The target is a putative anti-sigma regulatory factor, a serine/threonine protein kinase from Desulfonatronovibrionaceae.

Target sequence: MLQLILKDTVTPCRARMIARGVKAFLDTFVTSDVLFDIELVLTESCNNAALHAYQGLPGELEIKLDIVENEQVGLQVRDWGREFQCPWTLPDNNQESGRGIYIMRQVMHTFDYSRVEDSNVFSFTKKVEPEQWKECI

Starting minibinder: SKEFDKLAKKAVKEFDKKVKKLPPPAIPALKGLPFFTIKVLVNEKDLKRALKLAIALAEFKDSGDARAEFIDPN

Predicted starting complex, target first:
């Protein structure tokens, strides 16, 4: 098992770059279809932090990546911005914010949001089939 | 373990050496922001791989102020 913990600053213009960095780290472990889903989820999560939690201002972001070889990839994205309304707690159908979270739920096996000690914590897991793992050499 | 600690210290020294030589890409000024930090929990056998990946991640990042730490999960 390997865990990466990344701390960085998120802004709207850096959100995709942060996601691509984590994707690059994962690239030696899993195939491109898994990488595509992870990059998508990270980009949406980083954008939510930048645009909603920090309202376009720079803010601290923590990303945890858990690689459980031959089983799954786990992901946690944490910010210290304002509290975020998760889709299972939102009654109305906001196309823009609801669509992003809907997509994340479709590509990940699990999705969870909680508010912990003045921070937003988004947690995801993706089961990775045996053929989707790359040889570790 | 004591052997892990020796290897981890060498890995951090190599990481710092590589990062100091990185040119920053075109970077907006993000005043007052924390260092870009990379922490890897990894077994001793995978430590060299983790170092290579941490360097690659730092090279991808747009700051030369990256810091790394390698931790034995056991």
């Amino acid at each position: 098992m390997l865990q990466l913990i990344l701390k960085d600053t998120v802004t709207p213009c850096r959100a995709r770059m942060i996601a691509r960095g984590v994707k690059a780290f994962l690239d030696t472990f899993v195939t491109s279809d898994v990488l595509f889903d992870i990059e998508l989820v990270l980009t949406e999560s980083c954008n939510n932090a930048a645009l909603h939690a920090y309202q376009g201002l720079p803010g601290e972001l923590e990303i945890k990546l858990d690689i459980v070889e031959n089983e799954q990839v786990g992901l946690q994205v944490r910010d210290w911005g304002r509290e975020f309304q998760c889709p299972w707690t939102l009654p109305d159908n906001n196309q823009e914010s609801g669509r992003g979270i809907y997509i994340m739920r479709q590509v990940m096996h699990t999705f969870d949001y909680s508010r912990v000690e003045d921070s937003n914590v988004f947690s995801f897991t993706k089961k990775v089939e045996p053929e989707q793992w790359k040889e570790c050499i | 373990s004591k052997e892990f600690d020796k290897l981890a210290k060498k890995a951090v020294k190599e990481f710092d050496k590589k990062v100091k030589k990185l040119p920053p890409p075109a970077i907006p000024a993000l005043k007052g922001l924390p260092f870009f930090t990379i922490k890897v929990l990894v077994n001793e056998k995978d430590l060299k791989r983790a170092l290579k990946l941490a360097i690659a991640l730092a090279e991808f990042k747009d700051s030369g102020d990256a810091r790394a730490e390698f931790i034995d999960p056991n």

Every structure and binding outcome here is computed, and none has been measured.

The prediction for binder mutations Thr37→Tyr + Leu57→Lys is strongly unfavorable for binding. In the starting design, Thr37 pairs its strand backbone with target Lys7, while Leu57, on the second helix, rests against target Leu4 and Gly21. The variant cannot be placed reliably. A charge in that nonpolar patch is a plausible cause, though the tyrosine may contribute. The start remains the incumbent, the best design so far and the base for the next variant.

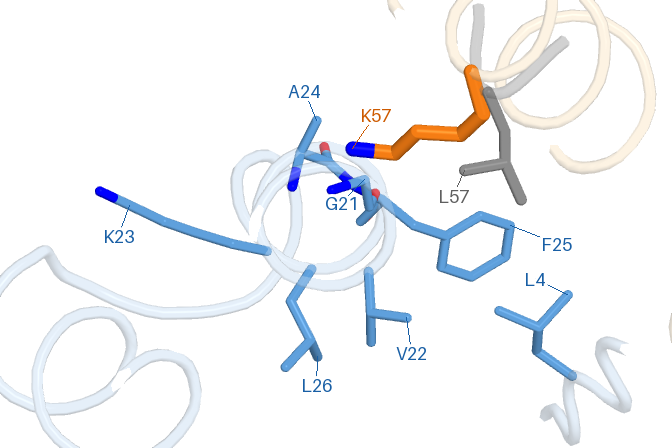
Leu57→Lys laid onto the earlier pose near target Leu4, Gly21 and Phe25, with the old side chain gray, the new one orange and target residues blue. Only one of the repeated predictions is pictured each time, with dashes for its possible hydrogen bonds; a bond that most other predictions lack is treated as absent in the text.

What Ile38→Tyr + Val40→Tyr does, basically, is slash predicted binding. On the incumbent's strand, Ile38 only grazes target Leu4, Ile5 and Leu6, and Val40 meets target Leu2. No convincing complex emerges, perhaps because the bulky rings do not fit where the strands pair.

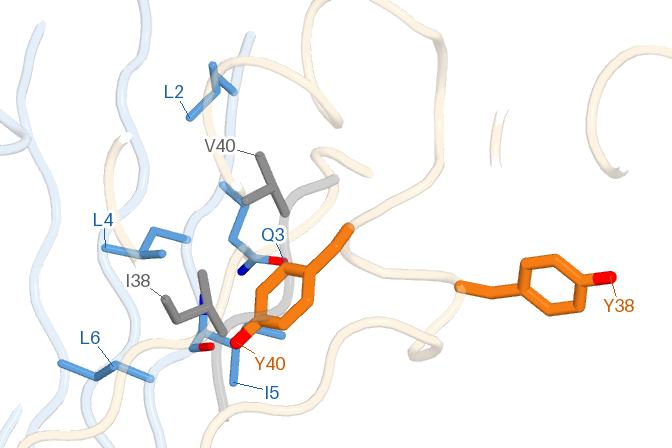
Ile38→Tyr + Val40→Tyr laid onto the earlier pose beside target Leu2 through Leu6.

Binding-wise, the Lys61→Thr variant is predicted to be improved. This helix position gives up a salt bridge to target Asp8, keeps touching target Met17 and gains a backbone hydrogen bond to target Arg14. Binder Ser63 also bonds to that arginine, which may prefer a short, neutral neighbor to another positive charge. This becomes the incumbent.

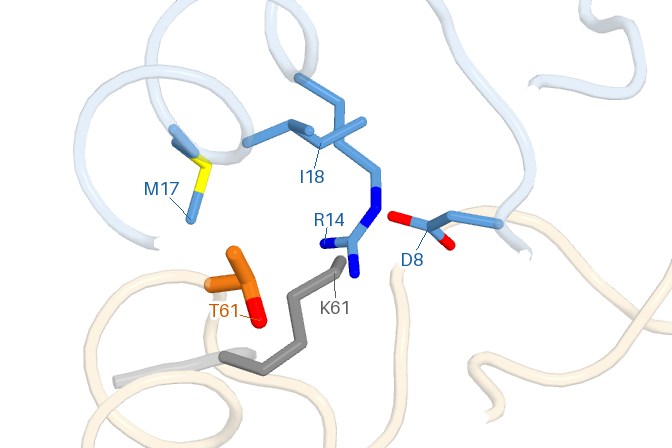
Lys61→Thr among target Asp8, Arg14, Met17 and Ile18.

Phe36→Tyr + Leu53→Phe yields a binder expected to grip the target far less firmly than the incumbent. Loop residue 36 still meets target Leu6 and Asp8, and helix residue 53 adds target Thr28 to its contacts with Phe25 and Phe29. However, binder Val40 leaves target Leu2, and binder Arg49 loses its hydrogen bonds to target Thr28. Added bulk may be prying neighboring contacts apart.

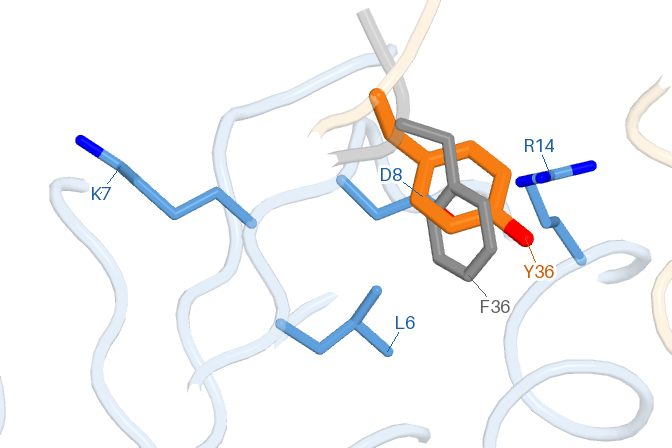
Phe36→Tyr with target Leu6, Lys7, Asp8 and Arg14.

Under Arg49→Lys + Phe60→Tyr, modelled affinity holds about steady. On the helix, the lysine keeps a hydrogen bond to the backbone of target Cys136 but trades target Thr28 and Phe29 for Ile137. The tyrosine stays against target Gly21 and Ala24 while leaving Arg20. Preserving the charge and the ring seems adequate, but the incumbent stays.

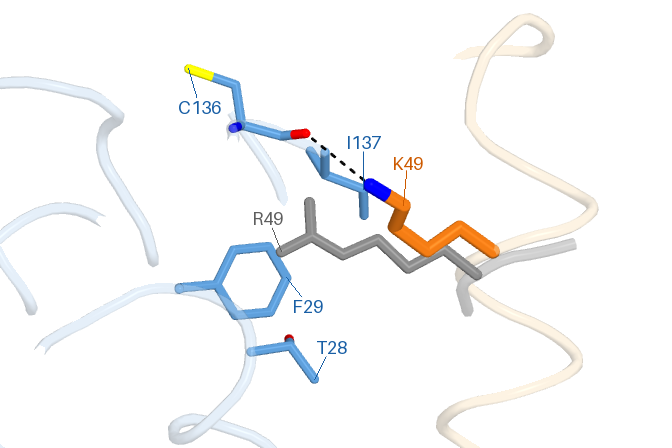
Arg49→Lys near target Thr28, Phe29, Cys136 and Ile137.

On this prediction, Lys39→Glu + Ala54→Trp would make binding much weaker. Binder Lys39 pairs backbones with target Ile5 and leans against it, while helix residue Ala54 just brushes target Phe25. The variant has no dependable pose. Tryptophan may overfill the space, but the charge reversal could also be responsible.

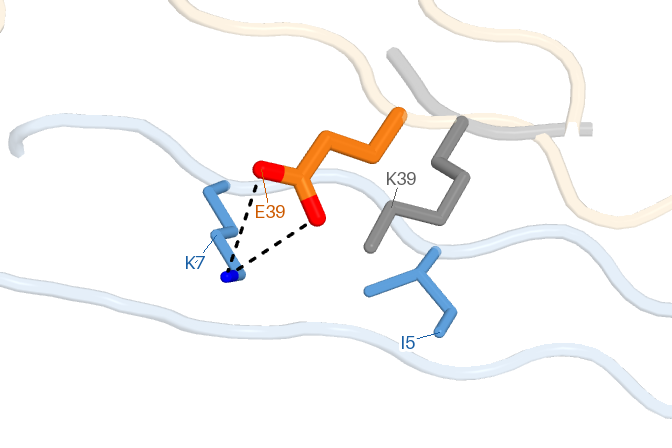
Lys39→Glu beside target Ile5 and Lys7.

The computed effect of Asp62→Phe on binding is essentially null. Either side chain at this loop position touches target Met17, and binder Ile38 now reaches target Leu6. An aromatic ring is often a good partner for methionine, but here it brings no evident advantage and is not kept.

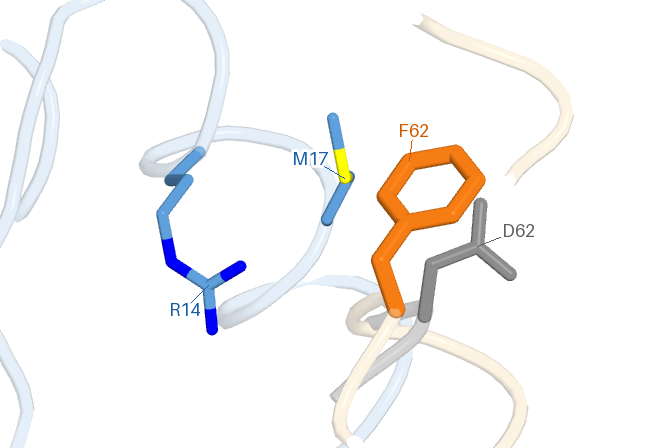
Asp62→Phe with target Arg14 and Met17.

What Pro34→Val + Phe60→Leu does is sharply reduce predicted binding. In the binder's loop, Pro34 contacts target Asp8 and Glu60 and makes a backbone hydrogen bond to target Thr9. Binder Phe60 covers target Arg20, Gly21 and Ala24. With both replaced, the binder's position becomes uncertain, possibly through a looser loop, the loss of a flat ring, or both.

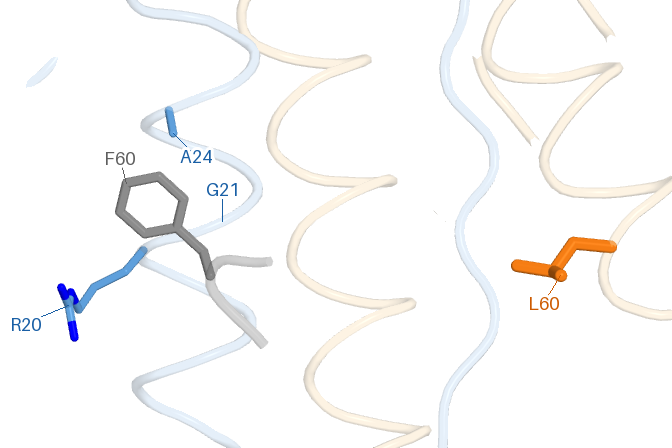
Phe60→Leu laid onto the earlier pose against target Arg20, Gly21 and Ala24.

In modelled binding, the Leu33→Met + Phe60→Tyr variant is about unchanged. Loop residue 33 moves from target Pro58 and Gly59 to Thr9 and Arg14, while binder Pro34 swaps its hydrogen bond to target Thr9 for simple packing. Tyrosine retains the phenylalanine's partners, again suggesting that either ring serves. Neither mutation is carried forward.

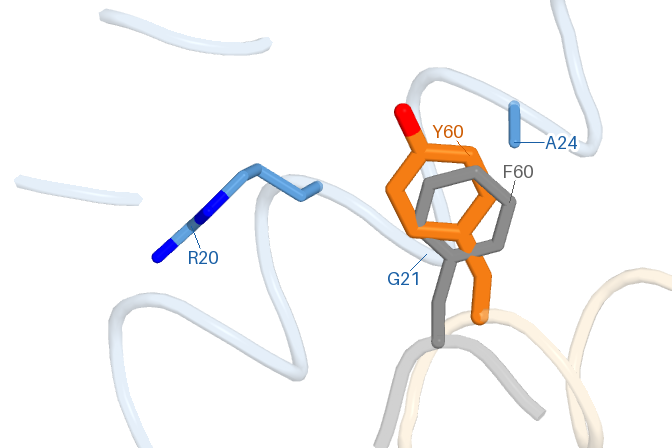
Phe60→Tyr over target Arg20, Gly21 and Ala24.

Pro34→Leu + Val42→Tyr gives a binder predicted to hold the target far more loosely than the incumbent. The proline had met target Asp8, Thr9 and Glu60, and Val42, just past the binder's strand, had met target Leu2. The variant finds no credible docking, so an altered loop cannot be distinguished from crowding at the strand's end.

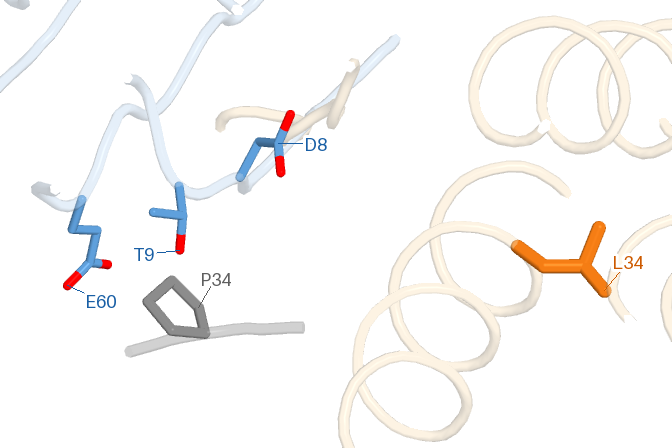
Pro34→Leu laid onto the earlier pose near target Asp8, Thr9 and Glu60.

Under Phe60→Gly, computed affinity drops steeply. The ring's coverage of target Arg20, Gly21 and Ala24 disappears, leaving a faint touch on target Met17. Glycine in a helix leaves a shallow hollow, and the ring probably fills the one at target Gly21.

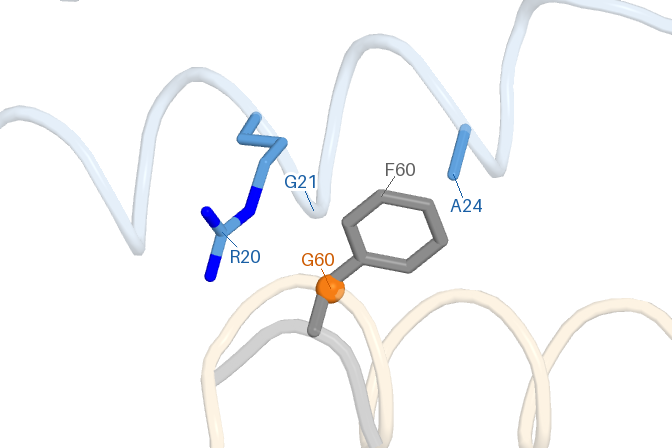
Phe60→Gly opposite target Arg20, Gly21 and Ala24.

As modelled, Pro34→Arg + Leu41→Asn would make little difference to binding. The arginine gives up the proline's contacts and only skims target Thr9. On the strand, the asparagine keeps the backbone pairing with target Gln3 and adds a hydrogen bond to it, while binder Phe36 and Thr61 reach target Ile18. Proline is therefore not indispensable, although these gains may mask its loss. The incumbent stands.

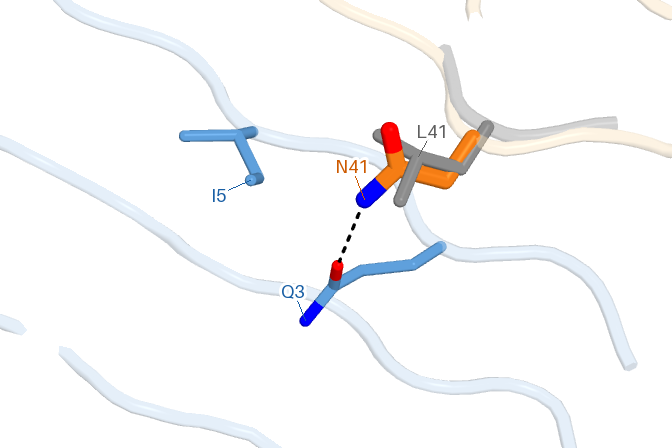
Leu41→Asn beside target Gln3 and Ile5.

The prediction for Leu33→Ala shows roughly no effect on binding. Shortening this loop side chain removes its contacts with target Pro58 and Gly59, while binder Ile38 picks up target Leu6. The leucine's hold on that target loop appears to matter little, and the incumbent is retained.

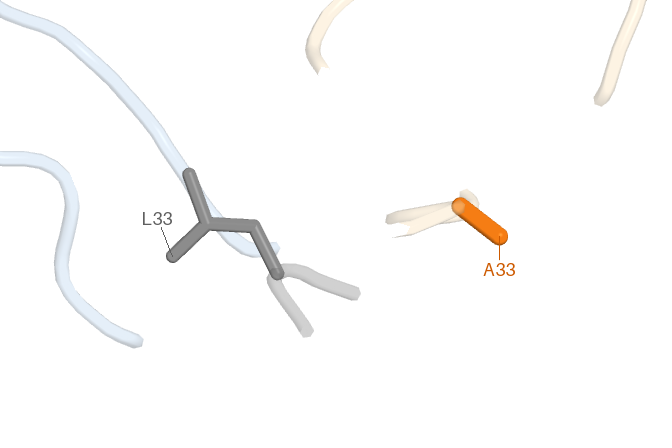
Leu33→Ala, with the old binder laid onto the new pose and no target residue close enough to draw.

Ile38→Trp + Thr61→Asp, simply put, reduces predicted binding. The tryptophan reaches target Leu6, Asp8, Arg14, Met17 and Ile18, but the pose shifts: binder Lys39 now pairs with target Lys7, and binder Leu41 with target Ile5. Residue 61 also loses its backbone hydrogen bond to target Arg14. The extra packing apparently fails to offset the slipped strand, the lost bond, or both.

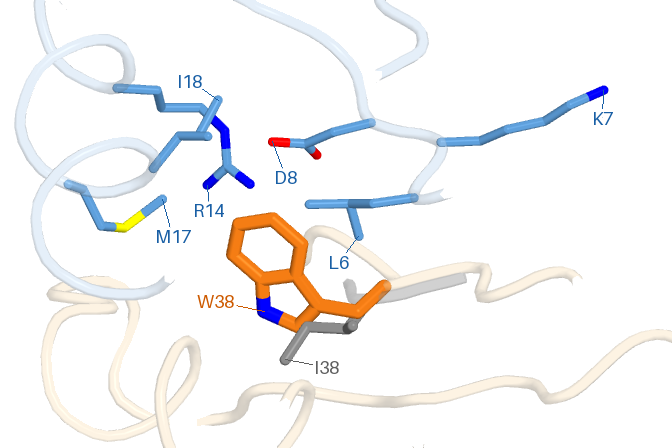
Ile38→Trp near target Leu6, Asp8, Arg14, Met17 and Ile18, with the old binder laid onto the new pose.

Binding-wise, Phe36→Ser + Asp62→Glu is a predicted improvement. The serine replaces packing against target Leu6 and Asp8 with a hydrogen bond to that aspartate. The glutamate stays on target Met17, and binder Thr61 gains target Ile18. A small hydroxyl may suit the acidic neighbor better than a ring does, though neither mutation is tested alone. Both enter the incumbent.

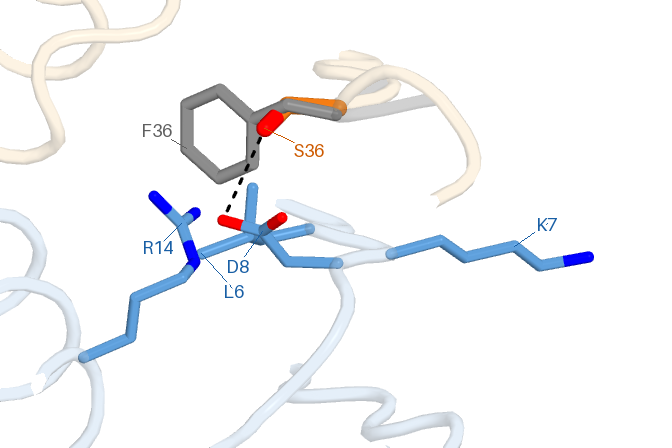
Phe36→Ser with target Leu6, Lys7, Asp8 and Arg14.

Leu57→Lys yields a binder expected to grip much less firmly than this new incumbent. The lysine still touches target Leu6 and Gly21 and even forms a salt bridge with target Asp8, but it loses target Leu4, and binder Val40 leaves target Phe25. Burying a charge among leucines probably costs more than the salt bridge returns, which could also explain the first variant.

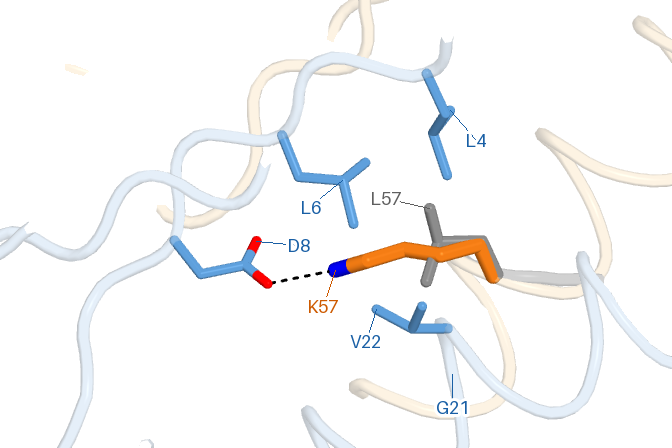
Leu57→Lys among target Leu4, Leu6, Asp8, Gly21 and Val22.

Under Val42→Ala, predicted affinity stays about level. Alanine still reaches target Leu2, so a small nonpolar side chain seems sufficient just beyond the strand. The incumbent keeps its valine.

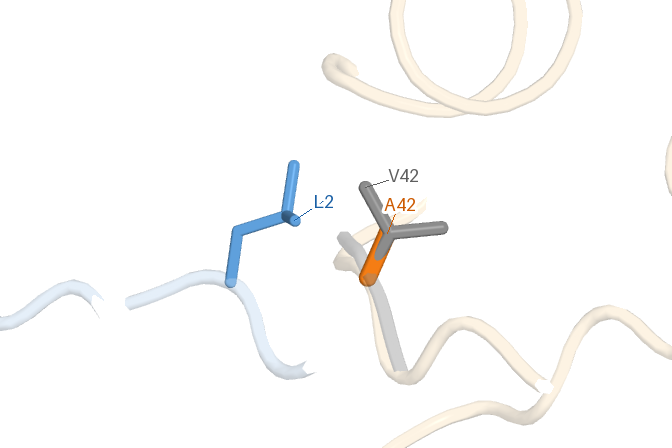
Val42→Ala beside target Leu2.

On this prediction, Leu53→Gly would make binding stronger. Leucine had rested on target Phe25 and Phe29, whereas glycine hardly reaches target Ala24 and Phe25. Earlier in the helix, binder Lys45 gains a salt bridge to target Glu69, and binder Asp46 settles against target Phe29, despite nearing the like charge of that glutamate. Removing bulk may let this end of the helix sit closer. The glycine is carried forward.

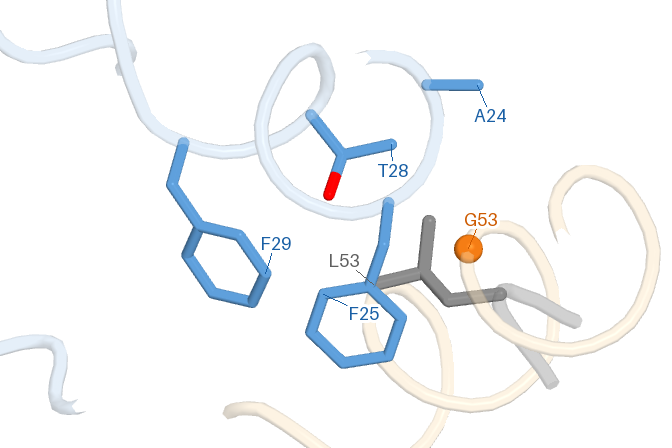
Leu53→Gly facing target Ala24, Phe25, Thr28 and Phe29.

The computed effect of Ile27→Asp + Phe35→Pro on binding is favorable. Binder residue 27 leaves target Pro58 and just grazes Cys13, while binder residue 35 remains marginal to target Lys7, so their own contacts do not explain the gain. The loop may instead be reshaped: binder Leu30 now lies against target Arg14 and Met17, and binder Ser36 hydrogen-bonds to the same arginine. Both mutations are kept.

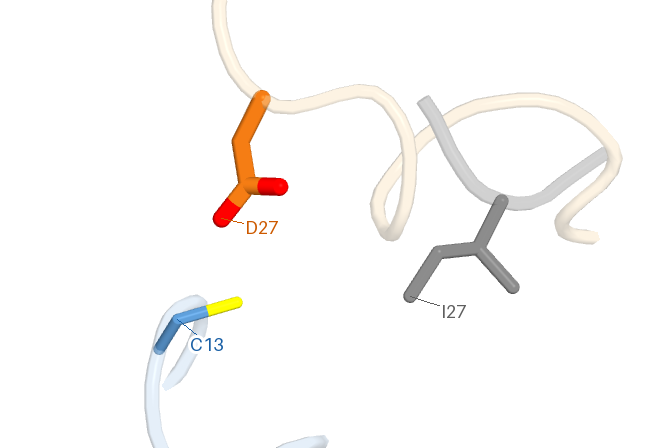
Ile27→Asp near target Cys13, with the old binder laid onto the new pose.

The best design overall carries Ile27→Asp + Phe35→Pro + Phe36→Ser + Leu53→Gly + Lys61→Thr + Asp62→Glu, and is predicted to bind far better than the start, with a confidently modelled interface.

Final sequence: SKEFDKLAKKAVKEFDKKVKKLPPPADPALKGLPPSTIKVLVNEKDLKRALKGAIALAEFTESGDARAEFIDPN

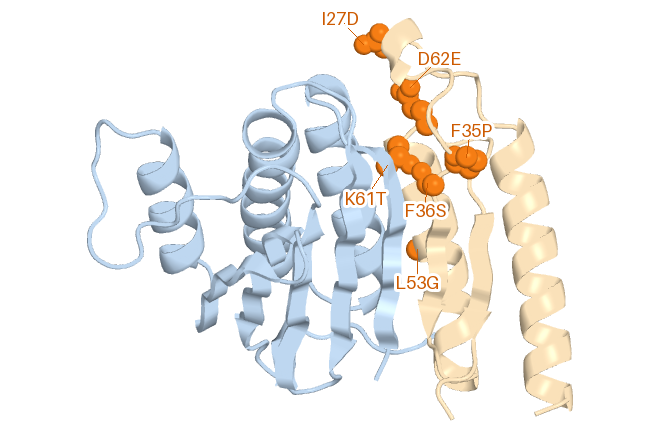
The final complex, with the target pale blue, the binder pale orange and side chains that differ from the start as orange spheres.

For this target, the predictions favor a paired strand beside a helix that supplies nonpolar packing. Binder residues 37, 39 and 41 pair their backbones with target Lys7, Ile5 and Gln3, while modest nonpolar side chains at 40 and 42 cover target Leu2. The clearest side-chain preferences are on the binder's helix: leucine at 57 against target Leu4, Leu6 and Gly21, and phenylalanine or tyrosine at 60 over target Gly21 and Ala24.

Around that core, the models prefer smaller residues. Glycine is favored over leucine at binder position 53, and threonine over lysine at 61. Serine at 36, tested only alongside another mutation, offers a polar partner to target Asp8 and Arg14. Binder positions 33 and 62 are forgiving.

The predictions argue most directly against a positive charge at 57 or stripping the ring from 60. Large aromatic replacements along the strand, or at 53 and 54, also look risky, although that evidence comes entirely from paired mutations.